The target is a C40 family peptidase from Nesterenkonia.

Target sequence: MVPASTTSESSSGGDGSVVGAAHDGLGTPYVWGGKDASGWDCSGFASWAYAQAGKDIPSNTYAMMDSMEQVSEPSPGDLVIQNGGAHVAIYVGNGQLIGANNPGVGTTMYSLDSPYWQTDMFLTA

Starting nanobody, numbered sequentially along the chain: QVQLVESGGGVVQPGRSLRLSCAASGSISSLENMGWYRQAPGKQRELVASIDIEDGYTNYADSVKGRFTISRDNSKNTMYLQMNSLKPEDTAVYYCYAVPPAPLLLYEEEPGIYWGQGTQVTVSS

Predicted complex (target, then binder):
């Protein structure tokens, strides 16, 4: 007989935070122009995560850059704009980001220090 | 692969203008974003201006708004940075960059951004 094991471990909480929503989004496919949990692009993911926390932000990076407050150091939940505004991810602490990066990796966790992503600025709501 | 070649840098007096050019070649039929970074001695590289290839939207660093204009000649695969009312603080190496569309980034180790060689702009009296 197979030993008893928990076949699912659900966190008891979406905690209503942007960071919690970002973690919930891991593994979602990248879909260009997508804005919901069936598939999204980078800005659609960020906007979706903020909406889960009851916050309304623009759903494209250029509008985010134009309207949100820039900060010199990120706090968990802040946006990280990369590669000339072509990309946005969510800072989740400890030098880590979650973003909907491309079809090959989908929505994934990666380092702020990645050689593939030039960090331009941090934005706070 | 994308190859970028900058030109147009030089030494100018404060208040004068320069126009930088960035000629793109290689796999350039499918780019998402292009623009300019700059790096002054002892400082981190900073985004100066960006342009979305599909929609033509532009963004500028606060320090250059109203003075610099990014543009693109659709027929020549060439991007420009018109720099007016130059200040000593604009002294830097200026780098053209290009970002391929996210659907073409299949693996984490693939380049998310391509760089030119840099062109020096020096503003001094």
């Amino acid at each position: 007989m197979v030993p008893a094991s928990t076949t699912s471990e659900s966190s008891s909480g979406g905690d209503g935070s942007v960071v919690g929503a970002a973690h919930d989004g891991l593994g979602t496919p990248y879909v260009w122009g997508g804005k919901d949990a069936s598939g999204w692009d980078c800005s659609g993911f960020a906007s979706w995560a903020y909406a889960q926390a009851g916050k309304d932000i623009p759903s494209n990076t250029y509008a985010m850059m134009d309207s949100m407050e820039q900060v010199s150091e990120p706090s968990p939940g802040d946006l990280v704009i990369q590669n000339g505004g072509a990309h946005v991810a969510i800072y989740v602490g400890n030098g880590q980001l979650i973003g909907a990066n491309n079809p090959g990796v989908g929505t994934t966790m990666y380092s702020l220090d990645s050689p593939y992503w030039q960090t331009d600025m941090f934005l706070t709501a | 692969q994308v190859q970028l070649v900058e030109s147009g840098g030089g030494v100018v007096q404060p208040g004068r203008s320069l126009r930088l050019s960035c000629a793109a070649s290689g796999s350039i039929s499918s780019l998402e974003n292009m623009g300019w970074y700059r790096q002054a001695p002892g400082k981190q590289r900073e985004l100066v201006a960006s342009i979305d290839i599909e929609d033509g939207y532009t963004n500028y660093a606060d320090s250059v708004k109203g003075r610099f204009t990014i543009s693109r000649d659709n027929s020549k695969n060439t991007m420009y940075l018109q720099m007016n009312s130059l200040k000593p603080e604009d002294t830097a190496v200026y780098y053209c960059y290009a970002v391929p569309p996210a659907p073409l980034l299949l693996y984490e180790e693939e380049p998310g951004i391509y760089w030119g060689q840099g062109t020096q702009v020096t503003v001094s009296s």

Every structure and outcome here is a computed prediction, and nothing has been measured.

What happens if the binder's CDR3 takes a much larger side chain, through V99W? The design ranks far worse than the start, which remains the incumbent. Val99 rests against the target's Asn83 and Ala86, whereas with tryptophan the model cannot place the binder reliably. A space that suits a small branched side chain probably has no room for a double ring.

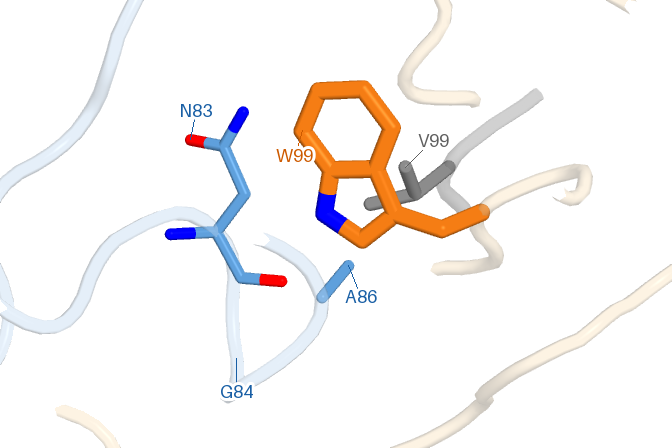
V99W is shown with the old side chain in gray, the new one in orange, and the target's Asn83, Gly84 and Ala86 in blue. Dashes in these pictures mark polar contacts in a single prediction; some don't hold up in repeat predictions, and the text doesn't count them.

What does removing one methyl group do, as in A102G? Predicted binding is far weaker. The binder's Ala102 sits against the target's Tyr30, while glycine only grazes that residue and the target's Asn102 and Pro103. The lost nonpolar contact may be responsible, and glycine may also loosen the loop.

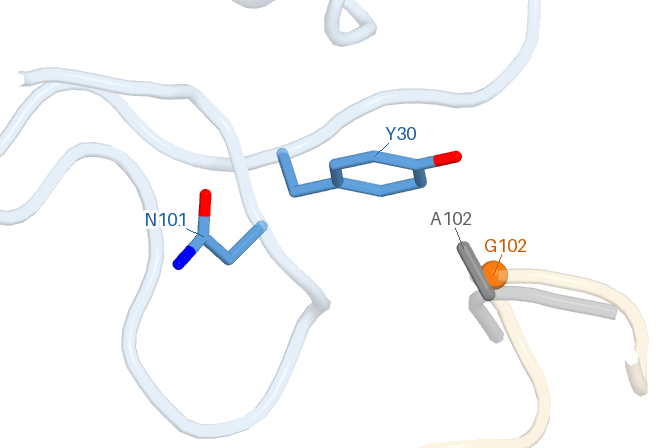
A102G is shown beside the target's Tyr30 and Asn101.

How do V99S, L105E and E108A fare together? They rank worse than the incumbent. In CDR3, Ser99 keeps little of valine's contact with the target's Asn83 and Ala86, Glu105 gives up leucine's hold on the target's Asn102, and Ala108 leaves the target's Val105. New contacts from the binder's Asn33 and Ala102 apparently do not make up for the lost packing, though no single change can be blamed.

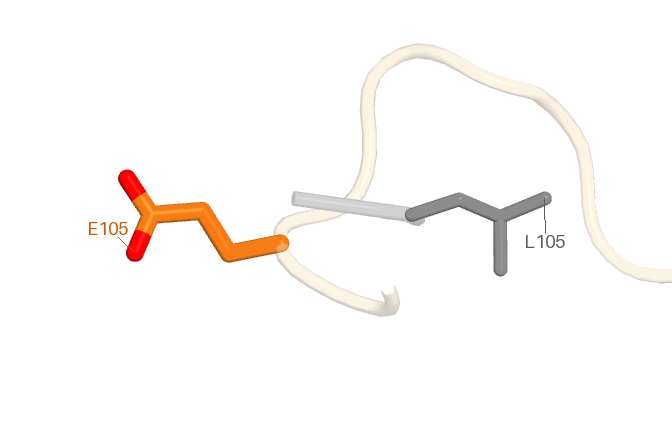
L105E is shown with the old binder laid onto the new pose and no target residue near enough to draw.

Where does I113T leave the design? It is far less likely to bind, by the model. The binder's Ile113 lies against the target's Asn83, and with threonine no dependable arrangement of the complex emerges. Both side chains are branched, so isoleucine's extra length and nonpolar surface seem to matter.

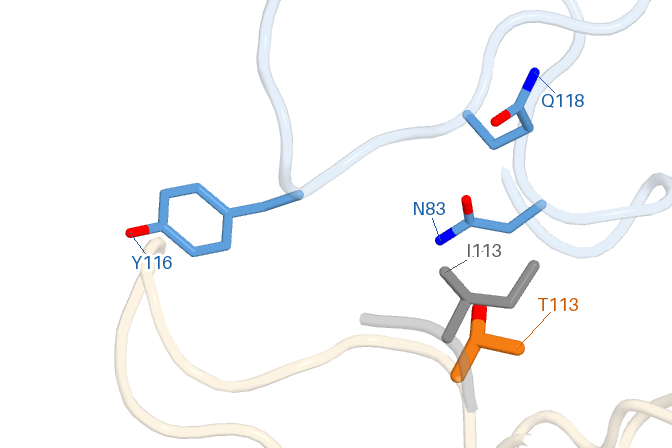
I113T appears with the target's Asn83, Tyr116 and Gln118.

What comes of combining D52N, L105I and Y107W? The design ranks about the same, and the incumbent stays. In CDR2, Asn52 eases away from the target's Tyr62, while the binder's Ile105 keeps the contact with the target's Asn102 and adds a hydrogen bond between its backbone and that of the target's Gly104. Either ring at binder position 107 only skims the surface. Small gains and losses may cancel.

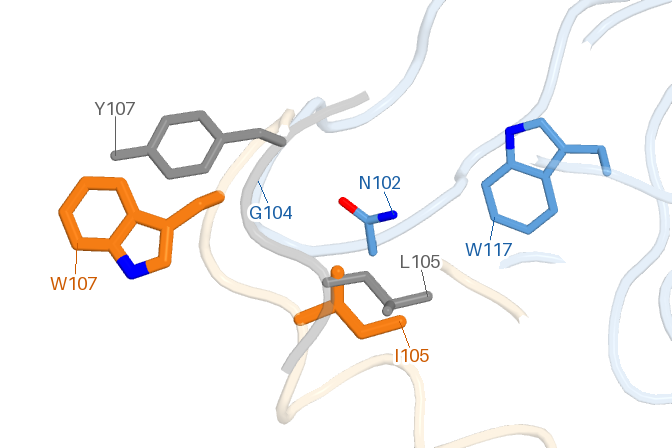
L105I and Y107W are drawn with the target's Asn102, Gly104 and Trp117.

What if CDR3 trades a proline for an aromatic ring, with P103Y? This design is predicted to bind more tightly and becomes the incumbent. The binder's proline hardly reaches the target's own Pro103, but tyrosine settles against the target's Trp32. Two aromatic side chains can bury a broad surface, which plausibly outweighs the contact lost between the binder's Asn33 and the target's Ala86.

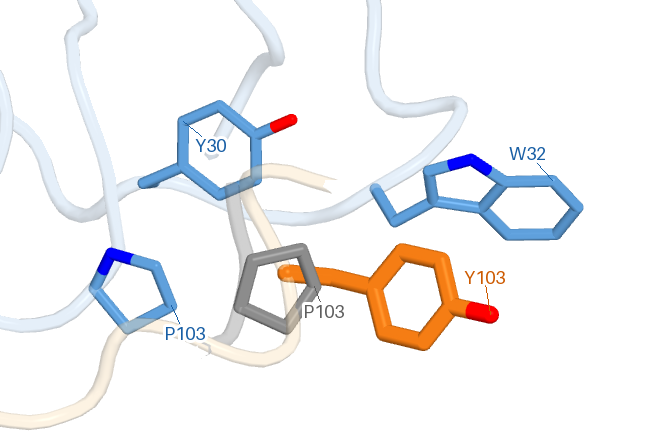
P103Y is shown among the target's Tyr30, Trp32 and Pro103.

What about taking a ring away, with Y107S? Predicted binding is essentially unchanged, and the change is not adopted. The binder's Tyr107 merely brushes the target's Gly104, and serine is similarly loose near the target's Asn102 and Gly104. This ring seems to have little contact to lose.

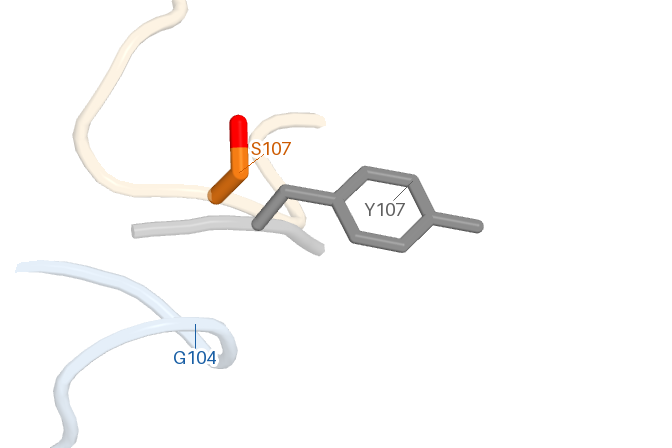
Y107S is drawn next to the target's Gly104.

How does the model judge D52G with G112E? The pair ranks about level with the incumbent, which stays. The binder's Asp52 both touches and hydrogen-bonds to the target's Tyr62, and glycine does neither. Meanwhile Glu112 reaches the target's Trp117 from a position that had only faint contacts. The effects may offset each other, or both may be small.

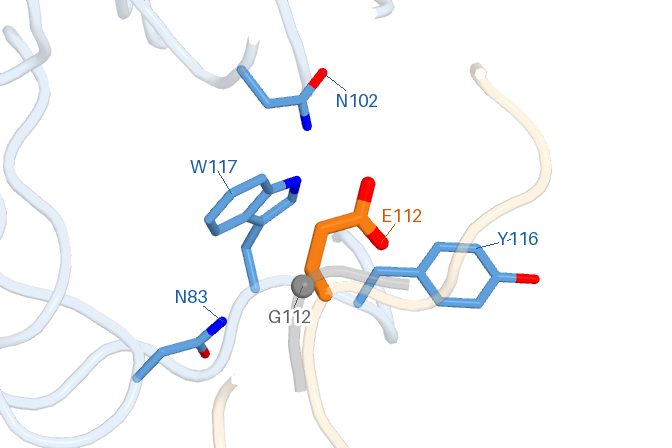
G112E appears with the target's Asn83, Asn102, Tyr116 and Trp117.

What follows from enlarging three CDR3 residues through V99L, A102Y and G112L? The result is far inferior by the score. The incumbent fits Val99 against the target's Asn83 and Ala86, and Ala102 against the target's Tyr30, but the variant has no trustworthy placement. Crowding at those snug positions is a reasonable guess, although the trial cannot separate the changes.

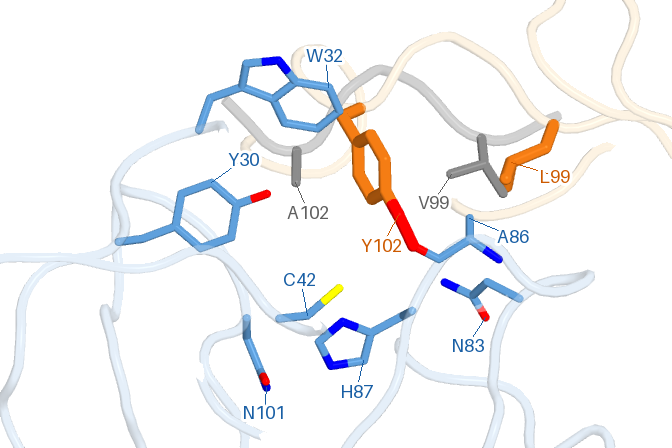
A102Y and V99L are shown with target residues including Tyr30, Trp32, Asn83 and Ala86.

What is the effect of N33Y, Y103Q and L106I? The design is predicted to bind more weakly. In CDR1, Asn33 hydrogen-bonds to the target's Tyr62 and Gly84 backbone, and tyrosine replaces those bonds with packing against the target's Tyr62 and Ala86. Gln103 scarcely meets the target's Trp32, and Ile106 loses leucine's contact with the target's Pro103. Contacts from CDR2 also rearrange, so several causes are possible.

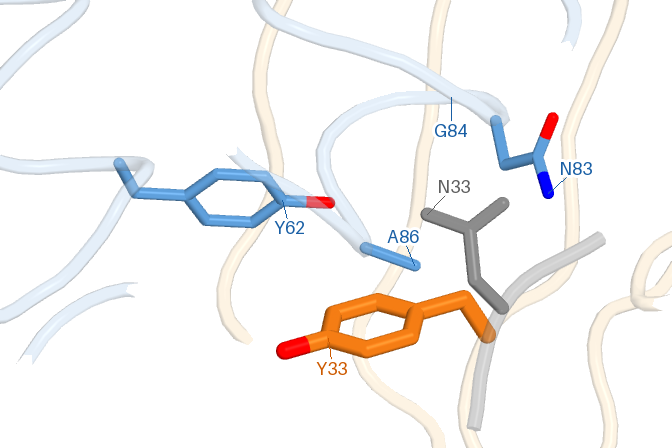
N33Y is drawn with the target's Tyr62, Asn83, Gly84 and Ala86.

And two glutamines in CDR1, from E32Q and N33Q? They rank worse. Binder position 32 stays marginal beside the target's Ala86, and Gln33 preserves the hydrogen bonds to the target's Tyr62 and Gly84 while pressing closer to the latter. However, the binder's Ser50 loses its packing against that glycine, and its Asp52 loses the bond to that tyrosine. The longer amide may keep its own partners while disturbing its neighbours.

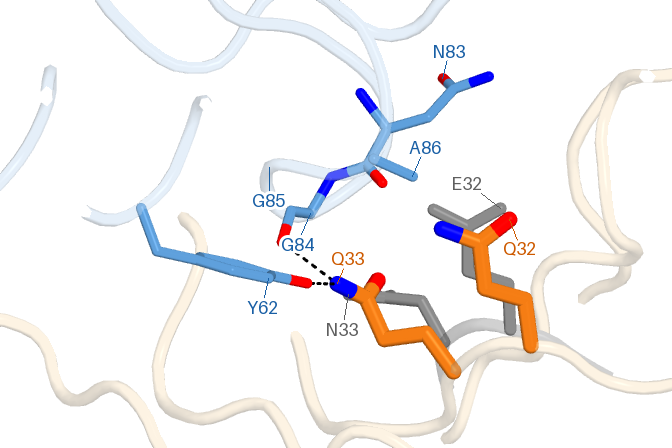
N33Q and E32Q appear beside the target's Tyr62 and its stretch from Asn83 to Ala86.

What does pairing Y97K with A102G bring? The design is far less likely to bind, by the model, which settles on no reliable complex. In the incumbent's CDR3, Tyr97 covers the target's Gly84 and Ala102 meets the target's Tyr30. A flexible, charged lysine may be a poor substitute for a flat ring, but A102G alone ranked far worse earlier, so lysine's share is unknown.

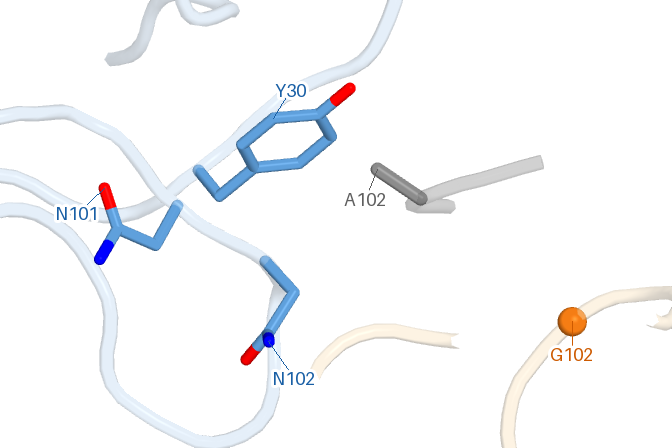
A102G is shown near the target's Tyr30, Asn101 and Asn102, with the variant laid onto the earlier design's pose.

What does E32A do alone? It leaves predicted binding about where it was, so the incumbent holds. The binder's Glu32 has only a glancing contact with the target's Ala86. Alanine has no lasting contact, and the binder's Asn33 now leans on that target residue. The charge at position 32 appears dispensable.

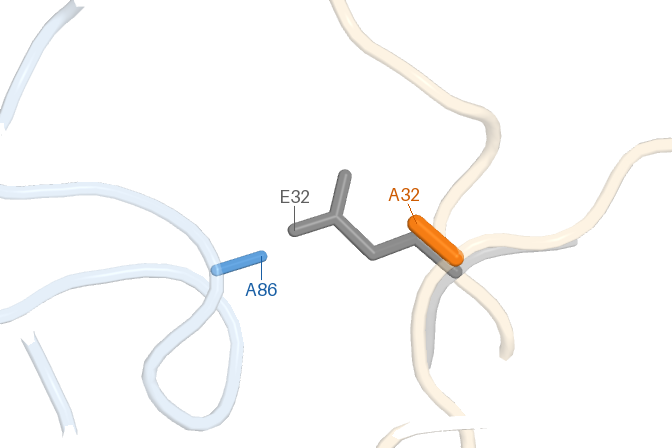
E32A is shown near the target's Ala86.

How do D52E, D55Y and E108G compare with the incumbent? Together they are superior by the score, and all three are carried forward. The binder's Glu52 still lies against the target's Tyr62 but lacks aspartate's hydrogen bond, position 55 has no stable contact before or after, and Gly108 mostly releases the target's Val105. The binder's Asn59 gains contact with the target's Tyr62, while the binder's Ser50 and Tyr57 each lose an interaction. These contacts do not explain the improvement.

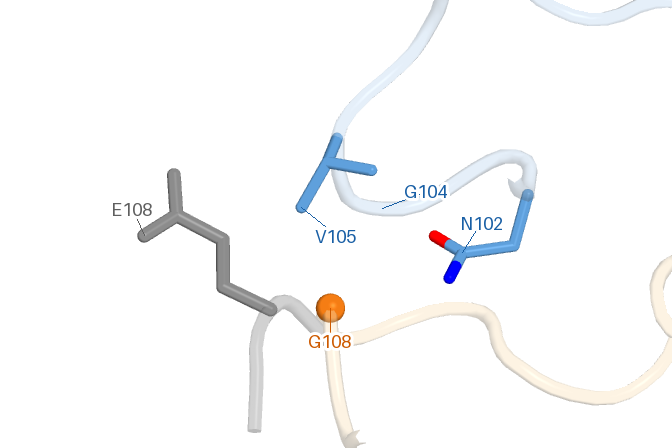
E108G is drawn with the target's Asn102, Gly104 and Val105.

What happens when Y107S returns alongside G112K? The design ranks better and takes over as the incumbent. Binder position 107 still just grazes the target's Gly104, and neither glycine nor lysine at 112 holds a contact. The binder's Asn33 even loses a hydrogen bond to the backbone of the target's Asn83, so the contacts again offer no reason. Y107S made little difference earlier, but that was in another background, so lysine cannot take sole credit.

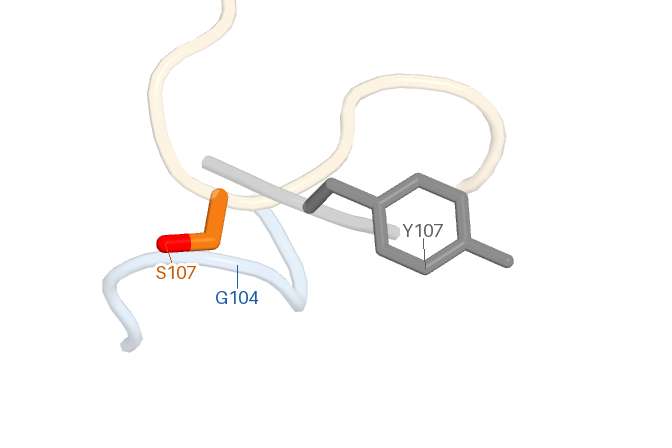
Y107S appears beside the target's Gly104.

What if two tyrosines are replaced, through Y57V and Y97K? Predicted binding is far weaker, and the model finds no convincing way to seat the binder. In the incumbent, Tyr57 lies against the target's Asn60 and Tyr62, while Tyr97 covers the target's Gly84 and hydrogen-bonds to its backbone. This second large drop with Y97K casts suspicion on that change without isolating it.

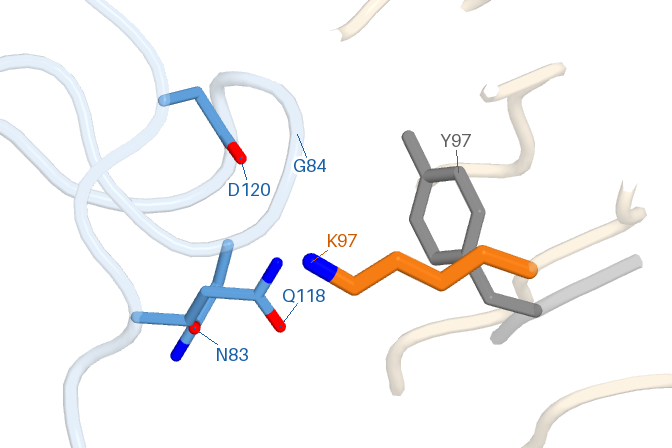
Y97K is shown with the target's Asn83, Gly84, Gln118 and Asp120.

How does CDR3 respond to A102I, L106D and S107G? The variant is inferior by the score. The binder's Ile102 meets the target's His87 and Trp117 instead of Tyr30, and the binder's Leu105 lets go of the target's Asn102. Binder positions 106 and 107 only brush the target's Gly104, before and after. The larger side chain may displace the loop, though the other changes could contribute.

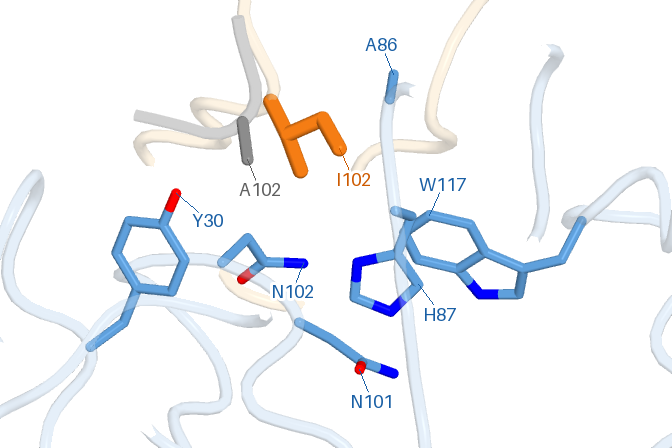
A102I is drawn among target residues including Tyr30, His87, Asn102 and Trp117.

The best design overall carries D52E, D55Y, P103Y, Y107S, E108G and G112K. It ranks far better than the start, and its interface is predicted with confidence.

Final nanobody: QVQLVESGGGVVQPGRSLRLSCAASGSISSLENMGWYRQAPGKQRELVASIEIEYGYTNYADSVKGRFTISRDNSKNTMYLQMNSLKPEDTAVYYCYAVPPAYLLLSGEEPKIYWGQGTQVTVSS

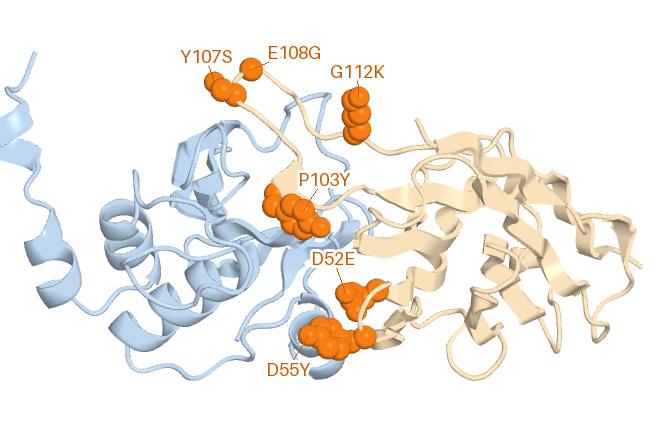
The whole final complex is shown with the target in pale blue, the binder in pale orange, and the side chains that differ from the start as orange spheres.

What, then, does this target want from a binder? The predictions favor a close fit around the target's stretch from Asn83 to Ala86. The binder's Val99 and Ile113 supply branched nonpolar packing there, while its Asn33, Tyr37, Ser50 and Tyr97 offer an amide and hydroxyls to the backbone of the target's Gly84. The framework's Tyr37 and Leu47, neither of them varied, meet the target's Asp120, and CDR2 gathers around the target's Tyr62. In CDR3, the model prefers a small alanine at 102 against the target's Tyr30, an aromatic ring at 103 against the target's Trp32, and an aliphatic side chain at 105 against the target's Asn102.

Binder positions 32, 52, 107 and 112 appear tolerant. The predictions argue against great bulk at 99, glycine at 102 and threonine at 113. Less certainly, since the evidence comes from combined changes, they also disfavor enlarging 33 or 102, putting polar residues at 99 or 105, and giving up the tyrosines at 57 and 97.